# Nanobody substitutions against TsaE

The target is the tRNA threonylcarbamoyladenosine biosynthesis protein TsaE, from the Terrabacteria group.

Target sequence: MKRSLEIICASPAETARVGATLADWLRDGDVVLLHGDLGAGKTTLAKGIAAALQVDGVVSSPSFALVNEYETGLAAAATRLLHLDLFRLAGDDDLASIGFDELAAATDAVALIEWPERANAMLPDRYVLIELSIVGSHQRQLRITPVPADDGWATRIEDLFARFDPSSTQRP

Starting nanobody, numbered sequentially rather than by an antibody scheme: QVQLVESGGALVQPGGSLRLSCAASGFTSPISKARWYRQAPGKEREWVAGMFLKTGKISYEDSVKGRFTISRDDARNTVYLQMNSLKPEDTAVYYCNVYAGRKYWGQGTQVTVSS

Predicted starting complex, target first:
Amino acid sequence: MKRSLEIICASPAETARVGATLADWLRDGDVVLLHGDLGAGKTTLAKGIAAALQVDGVVSSPSFALVNEYETGLAAAATRLLHLDLFRLAGDDDLASIGFDELAAATDAVALIEWPERANAMLPDRYVLIELSIVGSHQRQLRITPVPADDGWATRIEDLFARFDPSSTQRP
Amino acid sequence: QVQLVESGGALVQPGGSLRLSCAASGFTSPISKARWYRQAPGKEREWVAGMFLKTGKISYEDSVKGRFTISRDDARNTVYLQMNSLKPEDTAVYYCNVYAGRKYWGQGTQVTVSS
């Protein structure tokens, strides 16, 4: 059974607000998969999450380094933020060399994984999949799918977004 | 062996003061941040105050700003929470939380503010 939420964002600011809303809910051990083509807004969404977790400094895709680790703010529920970009990985041996199993299973961090299809067989059992699509010159569609769908995890995310309006401007 | 021990919780009257201590021992990794949380009966545990130990940056939850002060004594490896102008709504078990390569929790100390 598929239980997905769809949100249309008209700007990078709206995409970042989706990330910030999700971050209010994220806890240590949670994994977020960011799937989408180049320019679809994965890093913008990651910046929204990071800002809500009070990460200091610039959040960027970890390109060649494959993994960036950030300390979160004093009020944030998550202890650390791990941002993985698997775009450059060629296979399972590369995933093992960076310790992917340990990073994705970290109990003291939230993990954001860009290009998660490069790690399909090694993905954890529980995650939130966010699929980003370009649907207009400034419009992006975000499809949020909690996995597994019949878990209390899925209900919590649905409740979180039940009254969400990405066009509503609230001060950060 | 790693230990976090909170102490200093007591029964006090409204308007009173307490100082909580969180004594850290047995850590092999440096503590990078220290935080105080509290949990009132029937409520979720909530963040109260925190400190980044390398920079000294401090932050407080809004309801305690101006009344509570977090501080540290590096020689004793101890973090403090000075609580002034205490109110009945400050009644809770107070917990120390630190991050030092991983997160650790203390066992908690009871603070009761009552006439």

Every structure and outcome here is a computed prediction, not a laboratory measurement.

## Step 1

Predicted binding after Met51→Asp + Phe52→Ser: reduced. In the starting design, the first baseline, these CDR2 residues face a target loop. Met51 grazes the target's Leu74, while Phe52 rests against Glu71, Gly73 and Leu74. The variant has no reliable pose, perhaps because a charge arrives beside the leucine just as nonpolar cover is removed.

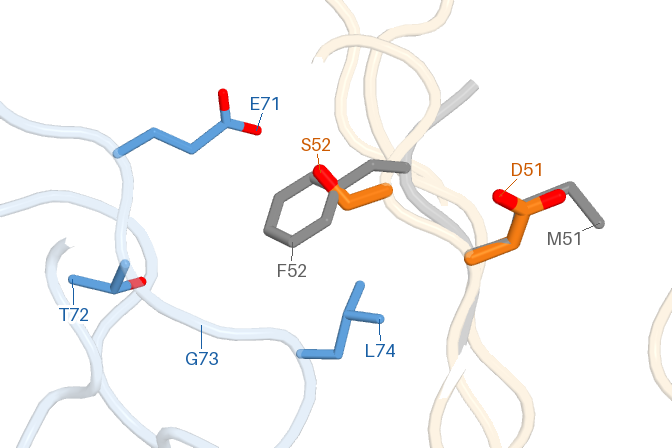
Met51→Asp + Phe52→Ser, overlaid on the baseline pose near target Glu71 and Leu74, with old side chains gray, new ones orange and target residues blue. Dashes in these pictures mark polar contacts in a single prediction; only those that persist from model to model count as bonds in the text.

## Step 2

The computed outcome of Arg35→Met + Gly101→Ser is a loss. Arg35, in CDR1, lies against the target's Leu74 and hydrogen-bonds to the backbone of Leu74 and Ala76. Gly101, in CDR3, only brushes target Asp108. Methionine is long but cannot donate those hydrogen bonds, which may explain why no convincing complex emerges.

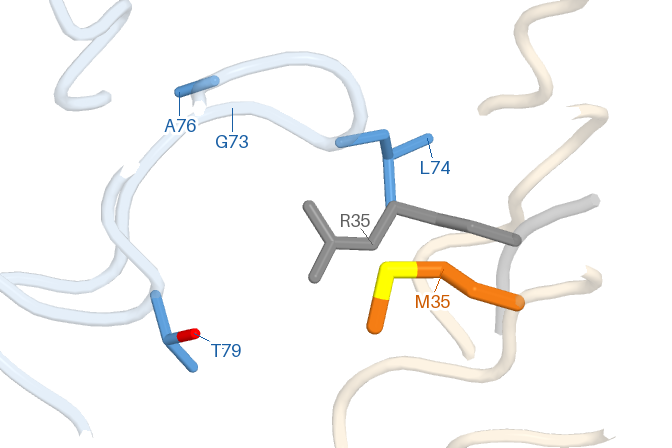
Arg35→Met beside target Leu74, Ala76 and Thr79.

## Step 3

In simulations, the Phe52→Val + Arg102→Tyr variant is predicted to bind less favorably than the baseline. Valine offers the target's Glu71–Leu74 stretch less surface than phenylalanine, and tyrosine removes a CDR3 positive charge that skims target Asp108. The placement becomes uncertain, and either substitution could be responsible.

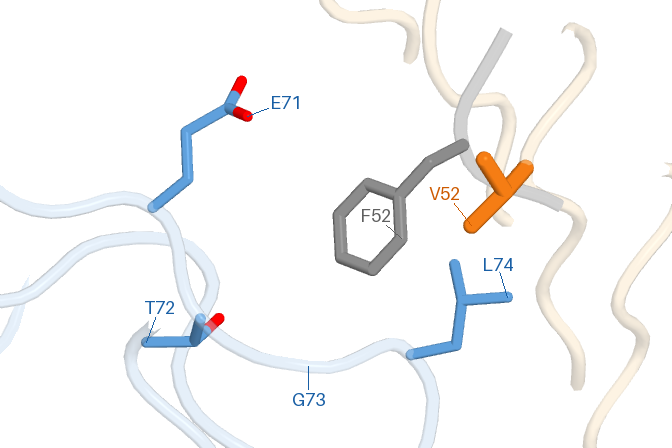
Phe52→Val beside target Glu71, Gly73 and Leu74.

## Step 4

The Gly50→His + Tyr99→Asn variant is predicted to bind less strongly than the baseline. Tyr99, in CDR3, lies against the target's Thr79 and Arg80 and hydrogen-bonds to the latter. Asparagine probably lacks the reach to do this, while histidine adds bulk where CDR2's Gly50 just meets target Leu74. No dependable pose results.

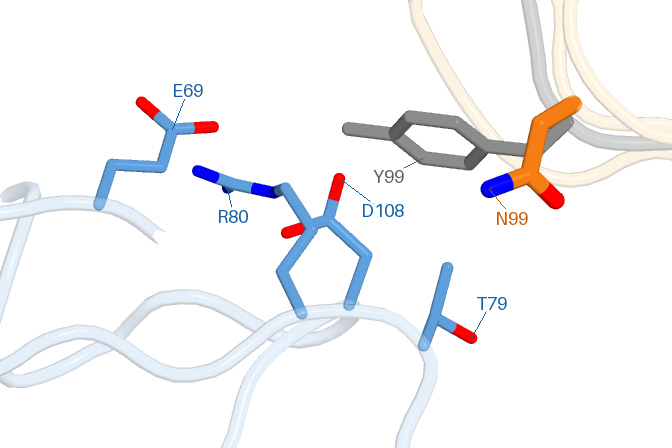
Tyr99→Asn, overlaid on the baseline pose near target Thr79 and Arg80.

## Step 5

Predicted binding after Phe52→Tyr + Lys103→Ser: improved. Tyr52 keeps only the packing against target Leu74. In CDR3, position 103 exchanges a salt bridge to target Asp28 for a hydrogen bond to Thr79.

Other contacts shift too. Arg35 gains packing on target Thr79, and framework Tyr37 now bonds to the backbone of target Ala76 and rests on Ala77. Lys33 gives up hydrogen bonds to the target's Thr72 side chain and Thr79 backbone, and Arg35 its bond to the Ala76 backbone. A better overall seating may outweigh the lost salt bridge. This variant becomes the baseline.

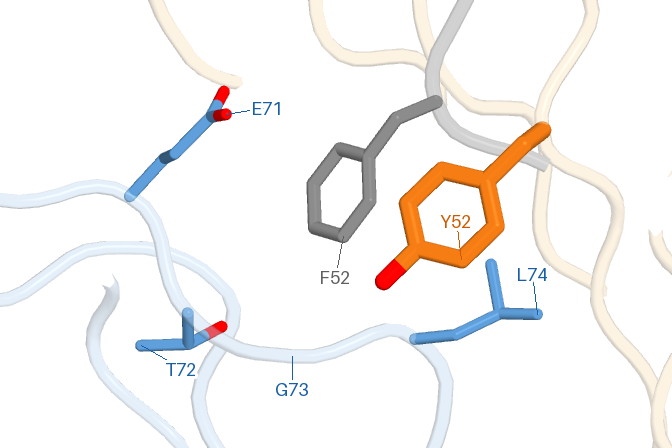
Phe52→Tyr beside target Glu71, Gly73 and Leu74.

## Step 6

The computed outcome of Arg35→Met + Asn97→Ile is a large loss. Arg35 now bonds to the target's Gly73 backbone and packs against Leu74 and Thr79, and CDR3's Asn97 also touches that threonine. Both replacements are nonpolar, and the variant finds no clear pose. As in step 2, hydrophobic surface appears a poor substitute for arginine's hydrogen bonding.

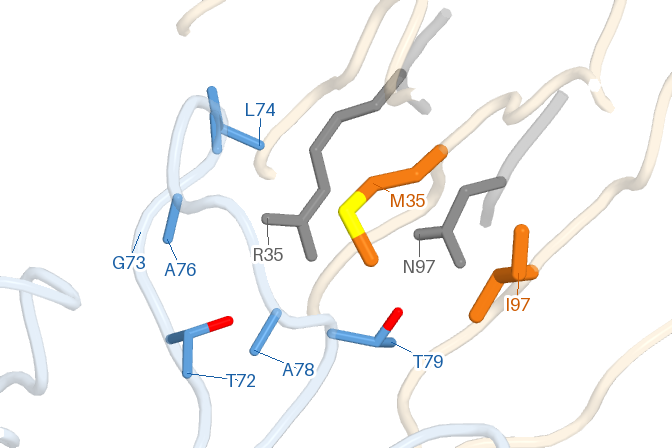
Arg35→Met + Asn97→Ile near target Gly73, Leu74 and Thr79.

## Step 7

In the modelled complex, the Arg35→Tyr + Tyr99→Asn variant is expected to bind far less favorably than the baseline. A rigid ring replaces the flexible arginine that spans the target's Gly73, Leu74 and Thr79. Meanwhile, position 99 loses the ring that now rests on target Glu71. Either change could account for the unresolved pose.

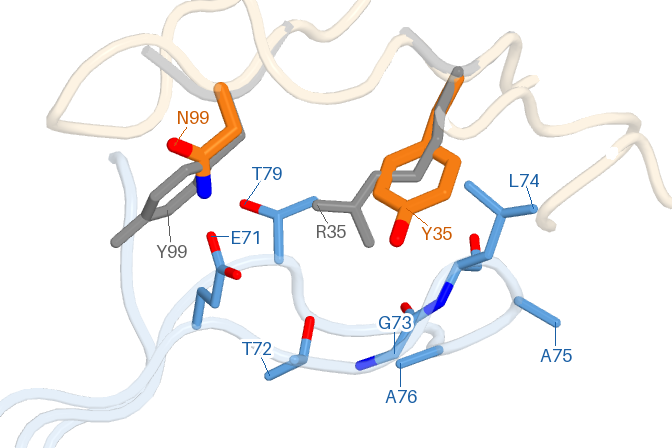
Arg35→Tyr + Tyr99→Asn, overlaid on the baseline pose near target Glu71, Leu74 and Thr79.

## Step 8

The Ala34→Thr + Asn97→Arg variant is predicted to bind much less strongly than the baseline, and cannot be placed with confidence. Ala34, in CDR1, hardly reaches the target's Leu74, whereas Asn97 sits against Thr79. A long cation at 97 might crowd that threonine or repel the binder's own Arg35, which also packs there.

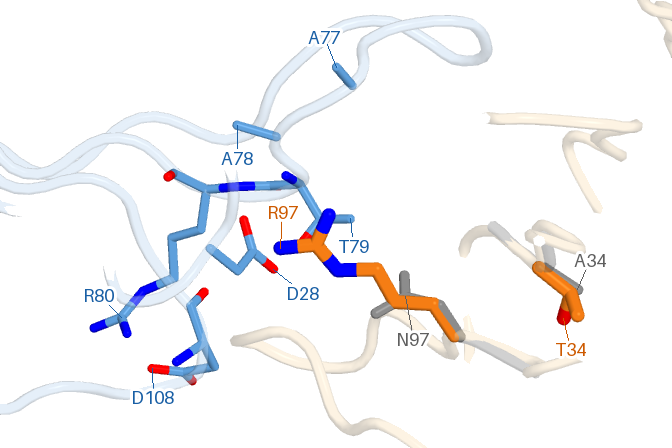
Ala34→Thr + Asn97→Arg, overlaid on the baseline pose near target Asp28, Thr79 and Arg80.

## Step 9

Predicted binding after Arg35→Gln + Tyr52→Arg: sharply reduced. Glutamine can donate hydrogen bonds, but it is shorter than arginine and uncharged, so it may miss the target's Gly73 backbone. At 52, a charged side chain replaces the ring against target Leu74. No credible pose remains to tell these effects apart.

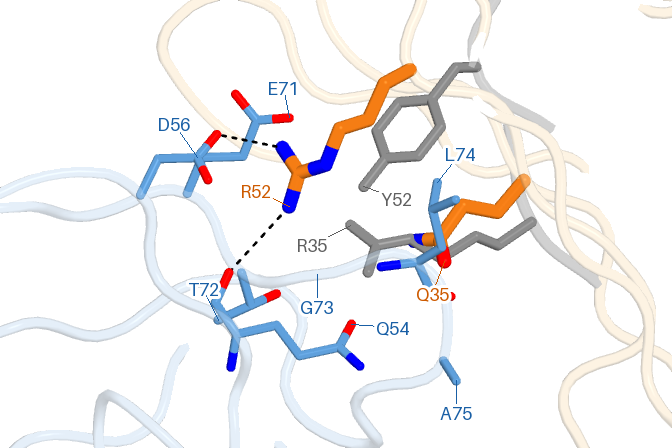
Arg35→Gln + Tyr52→Arg near target Glu71, Gly73 and Leu74.

## Step 10

The computed outcome of Ser32→Tyr + Arg35→Leu is a severe loss, with no settled pose. Ser32, in CDR1, lightly touches target Glu71, and tyrosine may be too large there. Leucine could in principle pack against the target's Leu74, but its side chain cannot replace arginine's bond to the Gly73 backbone.

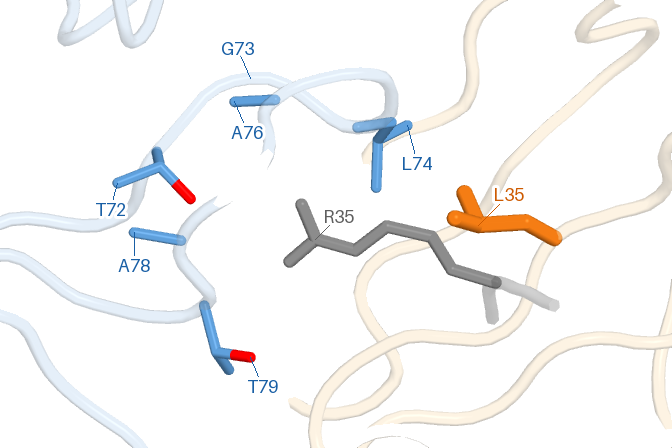
Arg35→Leu beside target Gly73, Leu74 and Thr79.

## Step 11

In simulations, the Lys33→His + Tyr52→Phe variant is predicted to bind far less favorably than the baseline. Lys33, in CDR1, forms a salt bridge with the target's Glu71, bonds to the Thr72 backbone and lies along Leu74. Histidine is shorter and mostly neutral. Phenylalanine at 52 packed on target Leu74 in the starting design, so histidine is the likelier, though unproven, reason that the pose becomes unreliable.

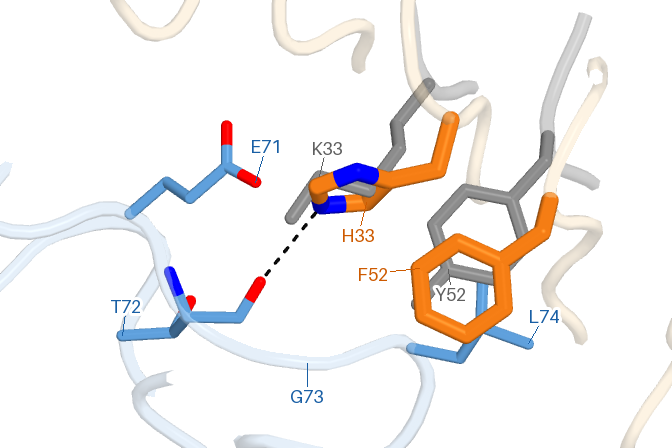
Lys33→His + Tyr52→Phe near target Glu71, Thr72 and Leu74.

## Step 12

The Tyr52→Ser + Gly101→Arg variant is predicted to bind more strongly than the baseline, and replaces it. Ser52 only grazes the target's Leu74, where tyrosine packed. Arg101 just reaches target Glu69, where glycine had no lasting contact. Elsewhere, Ser32 gains a hydrogen bond to target Glu71, while Lys33 loses its bond to the Thr72 backbone.

Charge attraction to the glutamate may help, but so light a contact explains little. A ring at 52 is evidently dispensable here, suggesting that the loss in step 1 depended on Asp51 or on the earlier background.

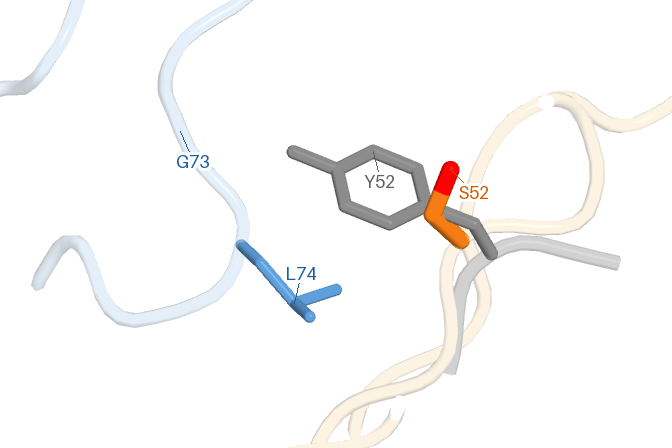
Tyr52→Ser beside target Gly73 and Leu74.

## Step 13

Predicted binding after Arg35→His + Tyr99→Trp: greatly reduced. In this baseline, Arg35 bonds to the target's Thr72 and to the Gly73 backbone while packing on Leu74 and Thr79. Tyr99 lies against target Glu71 and Arg80. Histidine may be too short and tryptophan too broad for these roles, and no trustworthy pose appears.

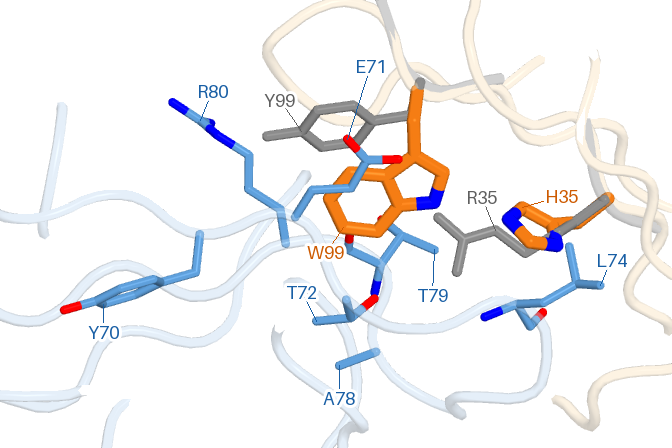
Arg35→His + Tyr99→Trp, overlaid on the baseline pose near target Glu71, Thr72, Thr79 and Arg80.

## Step 14

The computed outcome of Ala34→Ile + Lys57→Glu is an improvement. In CDR2, Glu57 packs against the target's Leu74, which lysine only brushed, presumably using the nonpolar part of its side chain. Ile34 loses alanine's faint contact with that leucine, and Ser103 stops packing on target Arg80. Any benefit from isoleucine may lie within the nanobody's fold, but the contacts do not show why the pair helps. Both substitutions enter the baseline.

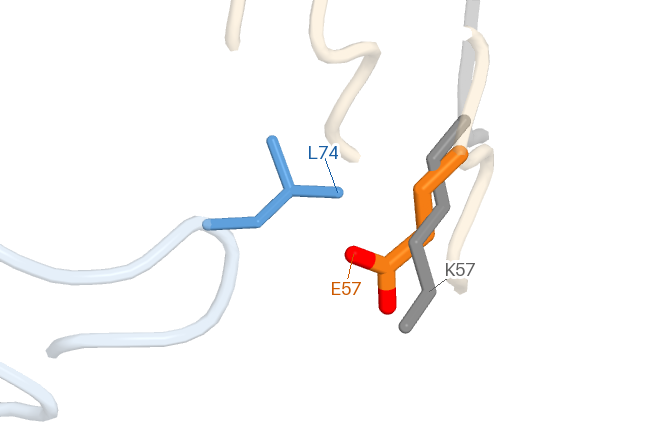
Lys57→Glu beside target Leu74.

## Step 15

In the modelled complex, the Met51→Tyr + Arg102→Val variant is expected to bind much less favorably than the baseline. Tyr51 skims the target's Leu74 just as methionine did. Val102 makes no lasting contact, removing a positive charge that sat near target Arg80. That looks like relief, yet Asn97 loses its packing on target Thr79 and framework Trp105 its hydrogen bond to target Asp28. The substitutions may disturb how CDR3 and the adjoining framework sit.

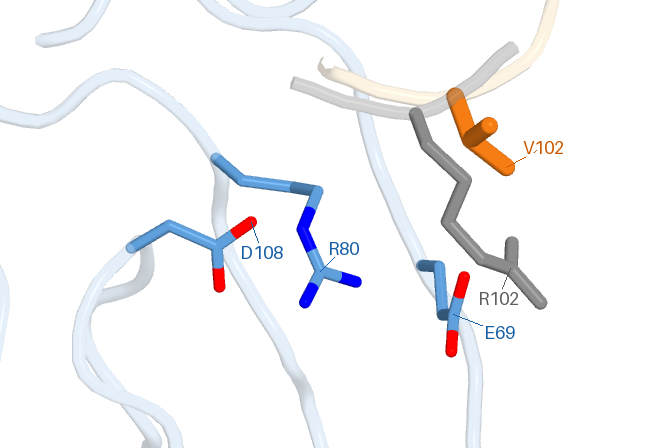
Arg102→Val near target Glu69, Arg80 and Asp108.

## Step 16

The Lys33→Arg + Glu57→Lys variant is predicted to bind far less strongly than the baseline, with no well-defined pose. Lys33 pairs with the target's Glu71 and packs on Gly73 and Leu74. Arginine keeps the charge, but its wider tip may fit poorly. Lysine at 57 also reverses a step 14 substitution, replacing a residue that packs on target Leu74, so neither change can be blamed alone.

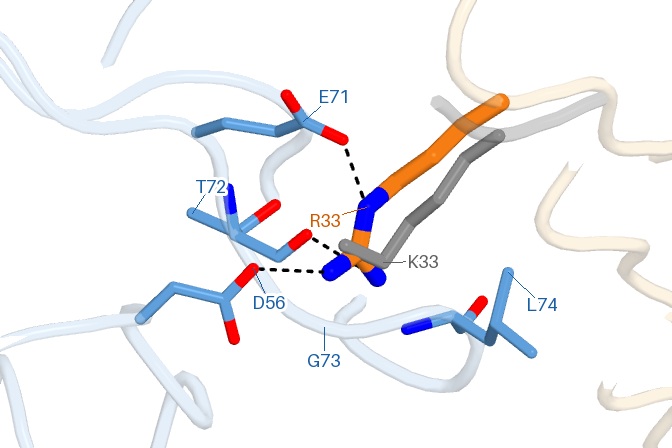
Lys33→Arg near target Glu71, Gly73 and Leu74.

## What the predictions favor

The best design comes from step 14 and carries Ala34→Ile + Phe52→Ser + Lys57→Glu + Gly101→Arg + Lys103→Ser. It is predicted to bind far better than the start, with moderate confidence in the interface.

Final sequence: QVQLVESGGALVQPGGSLRLSCAASGFTSPISKIRWYRQAPGKEREWVAGMSLKTGEISYEDSVKGRFTISRDDARNTVYLQMNSLKPEDTAVYYCNVYARRSYWGQGTQVTVSS

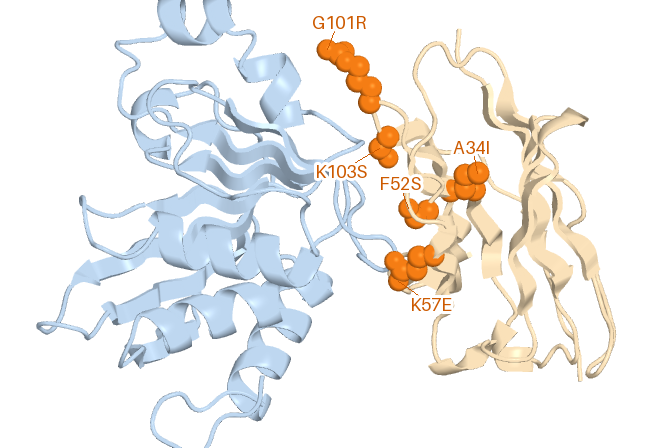
The final complex, with the target pale blue, the binder pale orange and side chains that differ from the start as orange spheres.

The modelled interface centers on the target's Glu71–Arg80 segment, which offers both nonpolar surface and exposed backbone. The predictions favor long, positively charged binder residues that pack and bond at once: Lys33 against target Glu71 and Leu74, and Arg35 against the Thr72 backbone, Leu74 and Thr79.

Around these, they favor small polar groups, with Ser32 bonding to target Glu71 and Asn97 and Ser103 meeting Thr79. Tyr99 supplies a ring against target Glu71 and Arg80, and Glu57 adds packing on Leu74, while position 52 can be small.

The framework contributes as well, although its contact residues were never varied. Tyr37 and Trp47 pack on the target loop and bond to its backbone, and Trp105 bonds to target Asp28. Glu44 pairs with target Arg156, and the Arg45 backbone bonds to target Arg27.

The clearest thing to avoid is replacing Arg35, since every variant that does so is predicted to fare worse. Changes at 33, 97 and 99 also accompany predicted losses, as does removing Arg102 despite its apparent charge repulsion. Because all substitutions come in pairs, these preferences are inferences rather than isolated effects.